Fitting a minibinder to the IprA winged helix-turn-helix domain-containing protein

This site on the IprA winged helix-turn-helix domain-containing protein posed a mixed chemical problem: aromatic and aliphatic side chains lay beside charged groups and a polar loop. A binder had to cover the greasy surface without stranding polar atoms away from water.

Target sequence: MNTKITTMETMGGKFVQACKPTSDIEKIIKEIAPFGTVFQANKGEILRYRSGKNRVCYLLHQGSVTLNRRGDGMVLNSERAMFVLGVSNQFSQAENLYIRINENAIMTRLPLERFNLLIESLGLWESLCKLLIYTASRVYEHCTLISQMSSFEIIRFHLQELMNESERIRNNITAANYIQSRTYLSRSGIMRILAELRDAGYIELNRGVLVAINELPLKF

Starting binder, 67 residues: MSEALKQVEEFAERYKDDDSKEFKKFVKALKEAAKKADKGGKARKAFLKALKQLEKYLEENGLELYN

The predicted pose of the binder on its target:
Amino acid sequence: MNTKITTMETMGGKFVQACKPTSDIEKIIKEIAPFGTVFQANKGEILRYRSGKNRVCYLLHQGSVTLNRRGDGMVLNSERAMFVLGVSNQFSQAENLYIRINENAIMTRLPLERFNLLIESLGLWESLCKLLIYTASRVYEHCTLISQMSSFEIIRFHLQELMNESERIRNNITAANYIQSRTYLSRSGIMRILAELRDAGYIELNRGVLVAINELPLKF
Amino acid sequence: MSEALKQVEEFAERYKDDDSKEFKKFVKALKEAAKKADKGGKARKAFLKALKQLEKYLEENGLELYN
């Protein structure tokens, strides 16, 4: 049995993020984009998975988005171009999520039914399966954060996620705001742990913005 | 073995300690979809079944699908 490249362990273990299937996503977008409608979307705009009665999906060519929970607006996920949106929830009638444009974007919109037909006719099922595996891994990471991780472990995860954001995003949001928008943690609890990590030299903050991660311990 | 099937097997091993019935059903359906996709055949039915199982798993845990 080969050792997995990506590993997630319970309690005190090393957390390794899901591997995005970039080449498969690019292949899907290249093949399918000619059959949809291209448009531009500005930061702050909201997109939904439904247009009228029809489910729609989006191909993200450029920019970035957050996926937000309806009701309280909690950010459940962030994705940068390239990516495919709206294809994992095909059977649900509940639109509990919406897409917020995080960085100005160029996108293609098309009916979900057309997307599925194109996947079949162009022989893209393996690539779409890899995207579903990625999506499931991201969801499972979220479940683990909610149920199994200490406040520090949750903050550690999101600091690493923040360093993977574009430099523009990273430089224009405080670490506390980034973490608070993605978790159930109190702001005061977040601020305390961030200050302790900074004072211990594990991270560098400039006016609350994460500048560097020097070395994050597994426990703190 | 296809890359997708290898990735499903790695996913299943990574979370092998999850005993929930709905997670096991999801993993089983996802393996079936990956196998059919590898053969170049009609994978639509198997893929949609995997999506349905994922949605059931998320509902049982009070979670929302996102991508």

The binder met the target with three helices and a C-terminal tail. All structures and outcomes here were computed, and none was checked by experiment.

Design 1. Y15L/A37L/A43H scored far below the starting binder. Originally, binder Tyr15 lay against target Met8 and Tyr140, while binder Ala37 and Ala43 both met target Trp125. Larger residues may have crowded that tryptophan, but the variant gave no reliable pose in which to check.

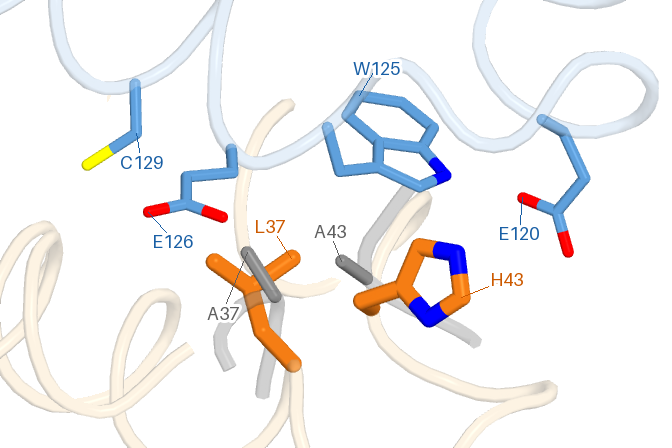
A37L and A43H near target Trp125 and Glu126, with old side chains gray, new ones orange and target residues blue. Each close-up shows one of several predicted models, with close polar atoms joined by dashes; the text follows the consensus of the predictions, so the two can differ.

Design 2. E13W left predicted affinity about the same. Neither side chain at this helix 1 position made a consistent target contact, so the large ring apparently had nothing to cover.

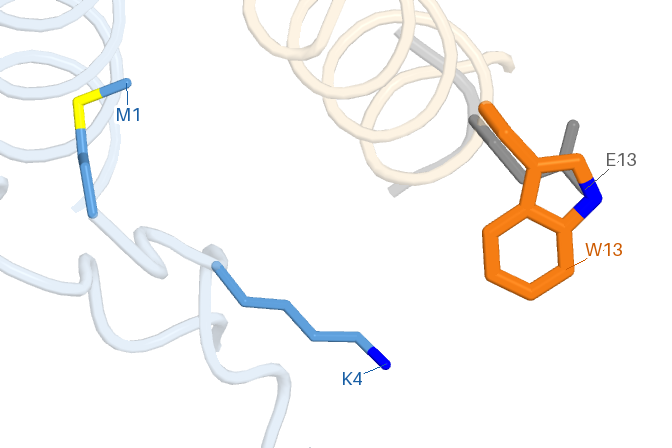
E13W with target Met1 and Lys4.

Design 3. With L51F, computed binding held level. In binder helix 3, phenylalanine kept leucine's contacts with target Gln90, Phe91 and Leu132 but dropped Ser88. The extra bulk reached no new partner, and leucine stayed.

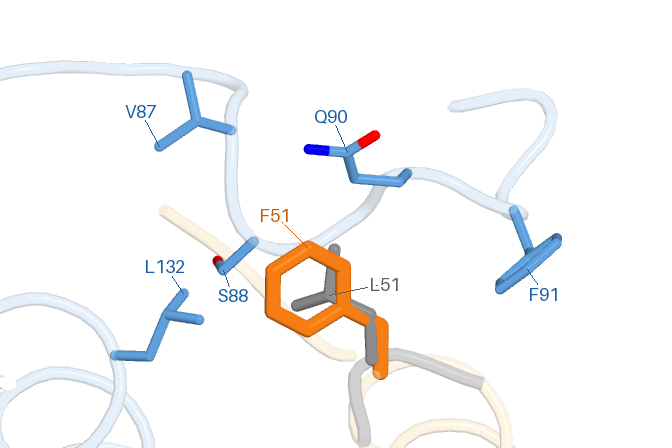
L51F beside target Ser88, Gln90, Phe91 and Leu132.

Design 4. Predicted affinity decreased sharply with F11Y/L30Y/L48A, and no dependable pose emerged. Binder Phe11 had covered target Ala136 and Ser137, binder Leu30 target Leu132 and Ile133, and binder Leu48 target Phe91. Buried hydroxyls, crowding or lost packing could each have contributed.

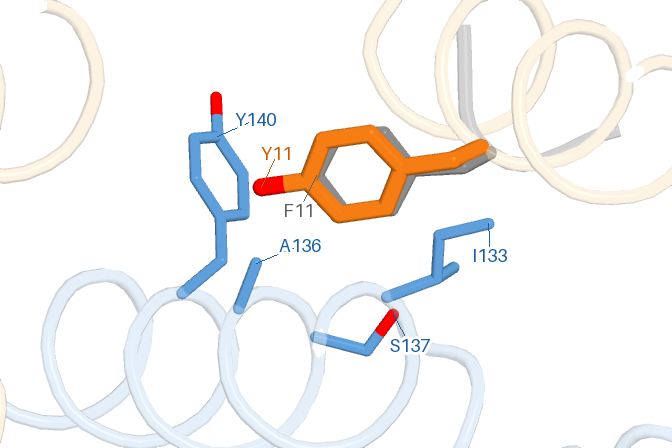
F11Y near target Ala136 and Ser137.

Design 5. Computed binding went down with K42E/F47M/L58G. Binder Met47 reached the same partners as phenylalanine, target Trp125, Leu128, Cys129 and Leu132. However, binder Gly58 only grazed target Val139, and binder loop position 42 lost its faint contact with target Glu120. Glycine may also have loosened helix 3, though no substitution was isolated.

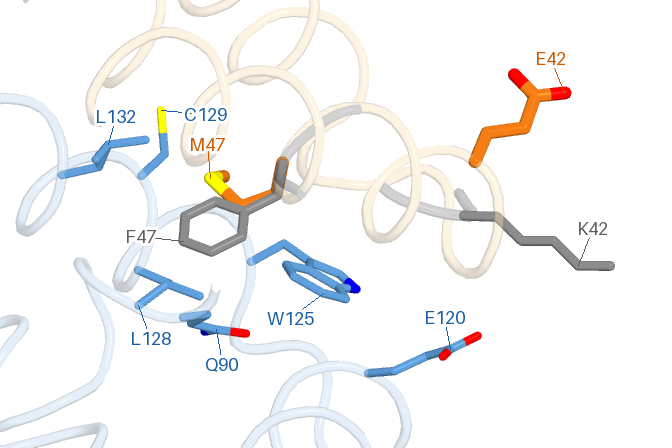
F47M and K42E with target Glu120, Trp125 and Leu132.

Design 6. F11I/Y15M/K36E scored far below the start, still the best design so far. It removed two helix 1 rings that had covered target Ala136, Ser137 and Tyr140, whereas binder Lys36 had no regular partner. Lost aromatic packing was a plausible cause, but the pose was too uncertain to interpret.

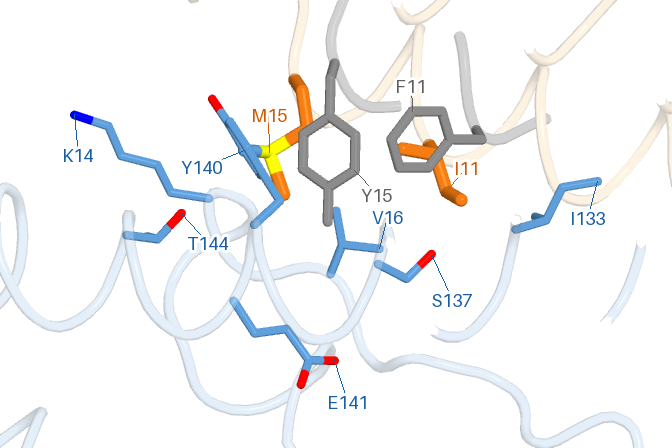
Y15M and F11I near target Ile133, Ser137 and Tyr140.

Design 7. L48F increased predicted affinity and became the best design so far. Leucine in binder helix 3 had touched only target Phe91, while phenylalanine also reached Gln90 and Trp125. The broader ring probably fitted this aromatic patch better, despite some packing lost elsewhere.

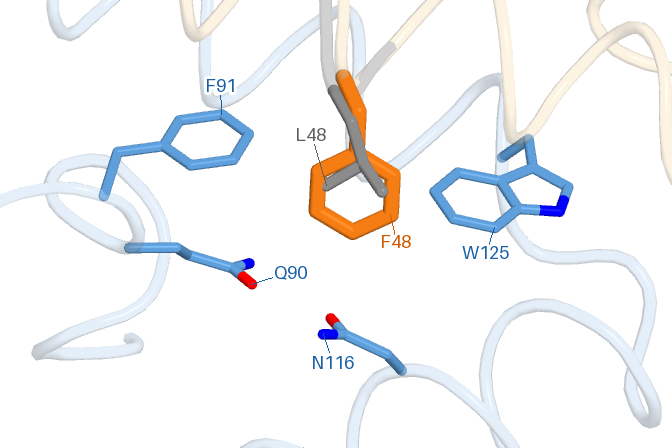
L48F among target Gln90, Phe91 and Trp125.

Design 8. F48I/L51F/K52W sent computed binding far below that of design 7. Binder Ile48 retained only target Phe91, binder Phe51 traded target Phe91 for Leu132, and binder Trp52 met target Phe91 as lysine had. Since L51F alone had been neutral earlier, losing the ring at 48 or crowding helix 3 seemed likelier explanations.

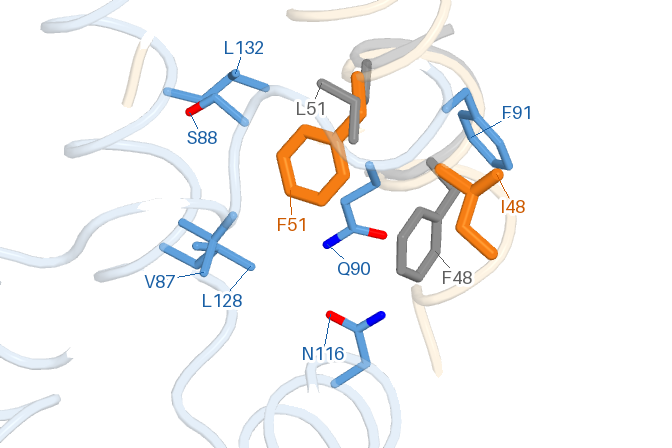
L51F and F48I with target Gln90, Phe91 and Leu132.

Design 9. Q7E/Y15F scored above design 7, and both helix 1 substitutions were carried forward. Binder Glu7 kept its contact with target Ile133 and added a salt bridge to Lys130. Binder Phe15 lay against target Tyr140, as tyrosine had. The charge pair offered a plausible explanation, although Q7E was never tried alone.

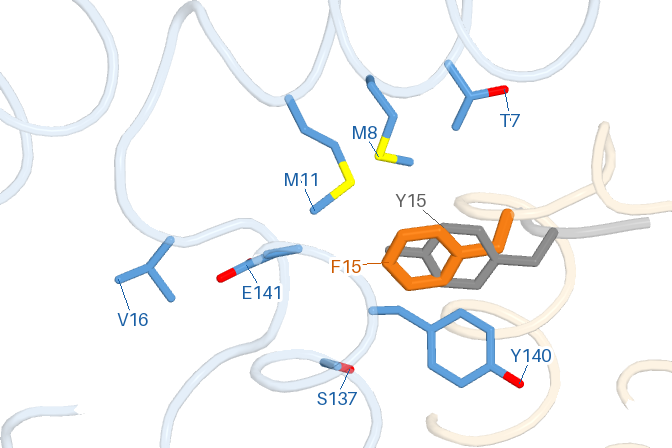
Y15F near target Met8, Ser137 and Tyr140.

Design 10. Computed binding went up with V8A/D38S/E55L, making this the best design so far. In helix 3, binder Glu55 had hydrogen-bonded to the backbone of target Gln90, Phe91 and Ser92; leucine instead rested against Phe91 and Ser92. Binder Ala8 only brushed target Ile133, and binder Ser38 target Glu126, while binder Glu3 and Ala4 gained backbone hydrogen bonds to that glutamate. Burying less charge or reseating helix 1 might have helped, but the effects were inseparable.

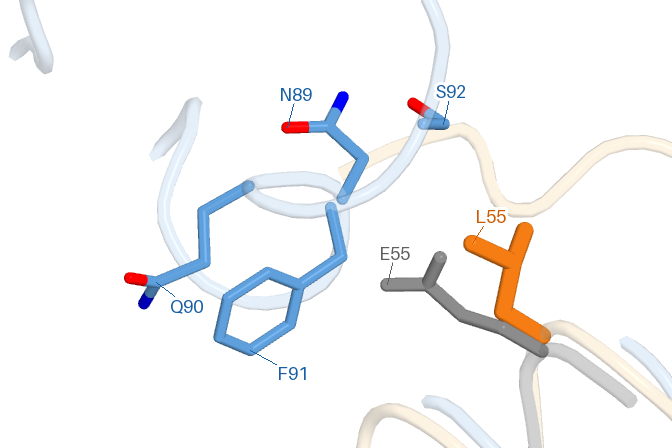
E55L beside target Gln90, Phe91 and Ser92.

Design 11. The reversion F15Y scored level with design 10 and was not kept. Tyrosine retained target Tyr140 but lost Met8 and Ser137. Either ring apparently served, which pointed toward Q7E as the useful part of design 9.

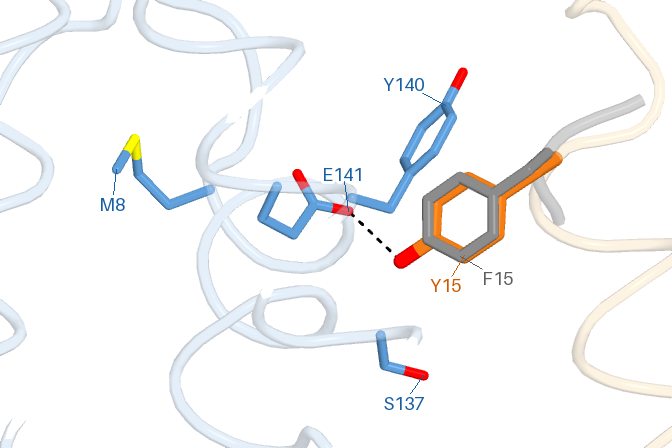
F15Y with target Met8, Ser137 and Tyr140.

Design 12. Predicted affinity was essentially unchanged by R44S/F47Y/N67F. Binder positions 44 and 47 kept their partners, including target Trp125. In the tail, binder Asn67 had hydrogen-bonded to target Thr135 and the backbone from Gly86 to Ser88. Phenylalanine instead met target Ser88 and Asn89, with a backbone hydrogen bond to Ser92, suggesting a comparable alternative seat.

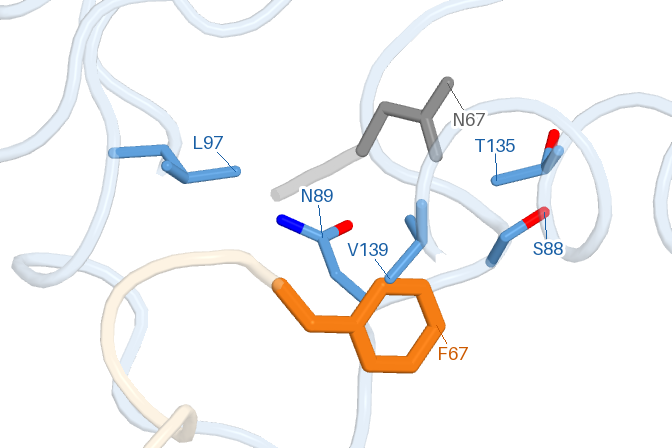
N67F near target Ser88, Asn89 and Thr135, with the old binder laid onto the new pose.

Design 13. E3Y made no real difference to computed binding. Binder Glu3, early in helix 1, had paired with target Lys130 but also sat near target Asp24; tyrosine merely skimmed target Glu126 and Lys130. Binder Glu7 lost its salt bridge too. Relief of repulsion may have offset these losses, but the bridges were evidently dispensable here.

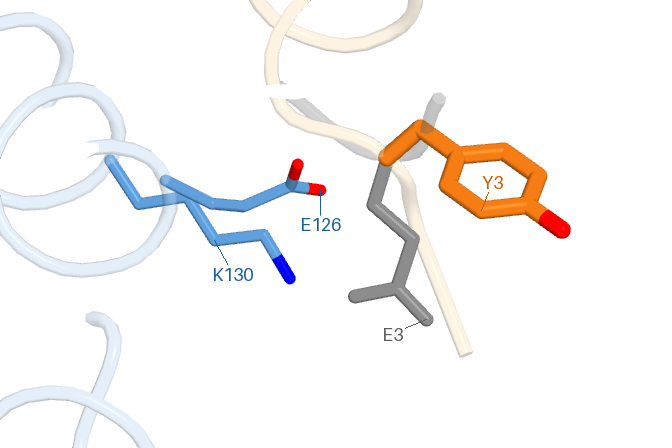
E3Y beside target Glu126 and Lys130.

Design 14. A large decrease in predicted affinity followed F11L/F23V/N67Y. Binder position 11 shifted from target Ala136 and Ser137 to Ile133, and binder position 23, in helix 2, lost target Tyr140. Binder Tyr67 gained partners, including hydrogen bonds to target Asn77 and Glu79. These apparently could not compensate for two missing rings, which may also have supported the binder's fold.

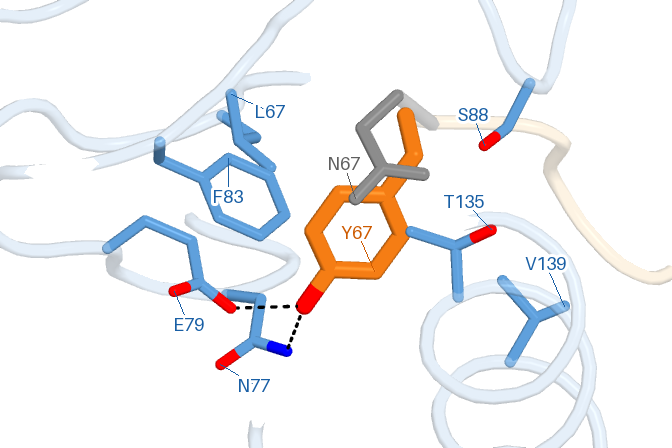
N67Y among target Asn77, Glu79, Phe83 and Thr135.

Design 15. E10K/R14K/Y66F scored about the same as design 10. Binder position 10 stayed off the interface, while binder Lys14 gained a salt bridge to target Glu141 and binder Glu7 lost its own to target Lys130. In the tail, binder Phe66 kept much of tyrosine's packing but lost the hydrogen bonds to target Tyr49 and Val139. Gains and losses may have cancelled.

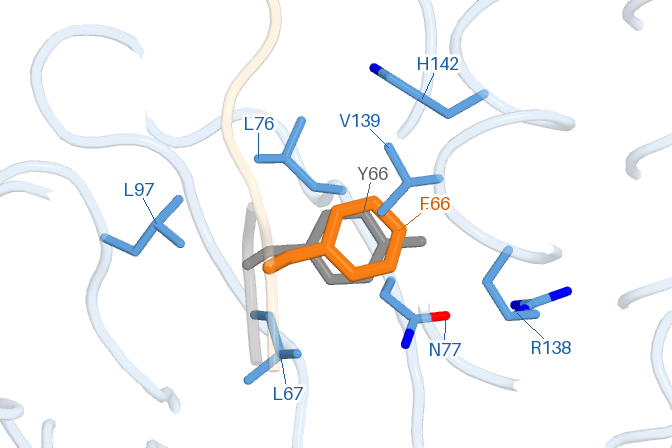
Y66F with target Leu67, Leu76, Val139 and His142.

The overall best was design 10, which carried Q7E/V8A/Y15F/D38S/L48F/E55L and scored far above the start, with a confidently predicted interface.

Final sequence: MSEALKEAEEFAERFKDDDSKEFKKFVKALKEAAKKASKGGKARKAFFKALKQLLKYLEENGLELYN

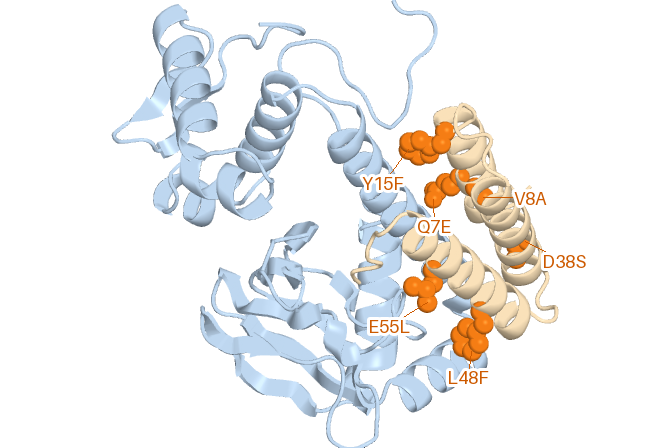
The final complex, with the target pale blue, the binder pale orange and side chains that differ from the start as orange spheres.

The predictions favored broad hydrophobic coverage of the target helix from Trp125 to Tyr140, supplied by binder Phe11, Phe23, Leu30 and rings at 15 and 47, where tyrosine was also tolerated. Beside target Phe91, they favored phenylalanine at binder position 48, the only gain traced to a single substitution, with leucine sufficient at 51. Binder Glu7 near target Lys130 and binder Leu55 near target Phe91 each belonged to a favorable combination, while the tail accepted different contacts. Changes to avoid, all seen only in combinations, were replacing binder Phe11, removing other interface rings, enlarging the binder alanines beside target Trp125, and putting glycine in helix 3.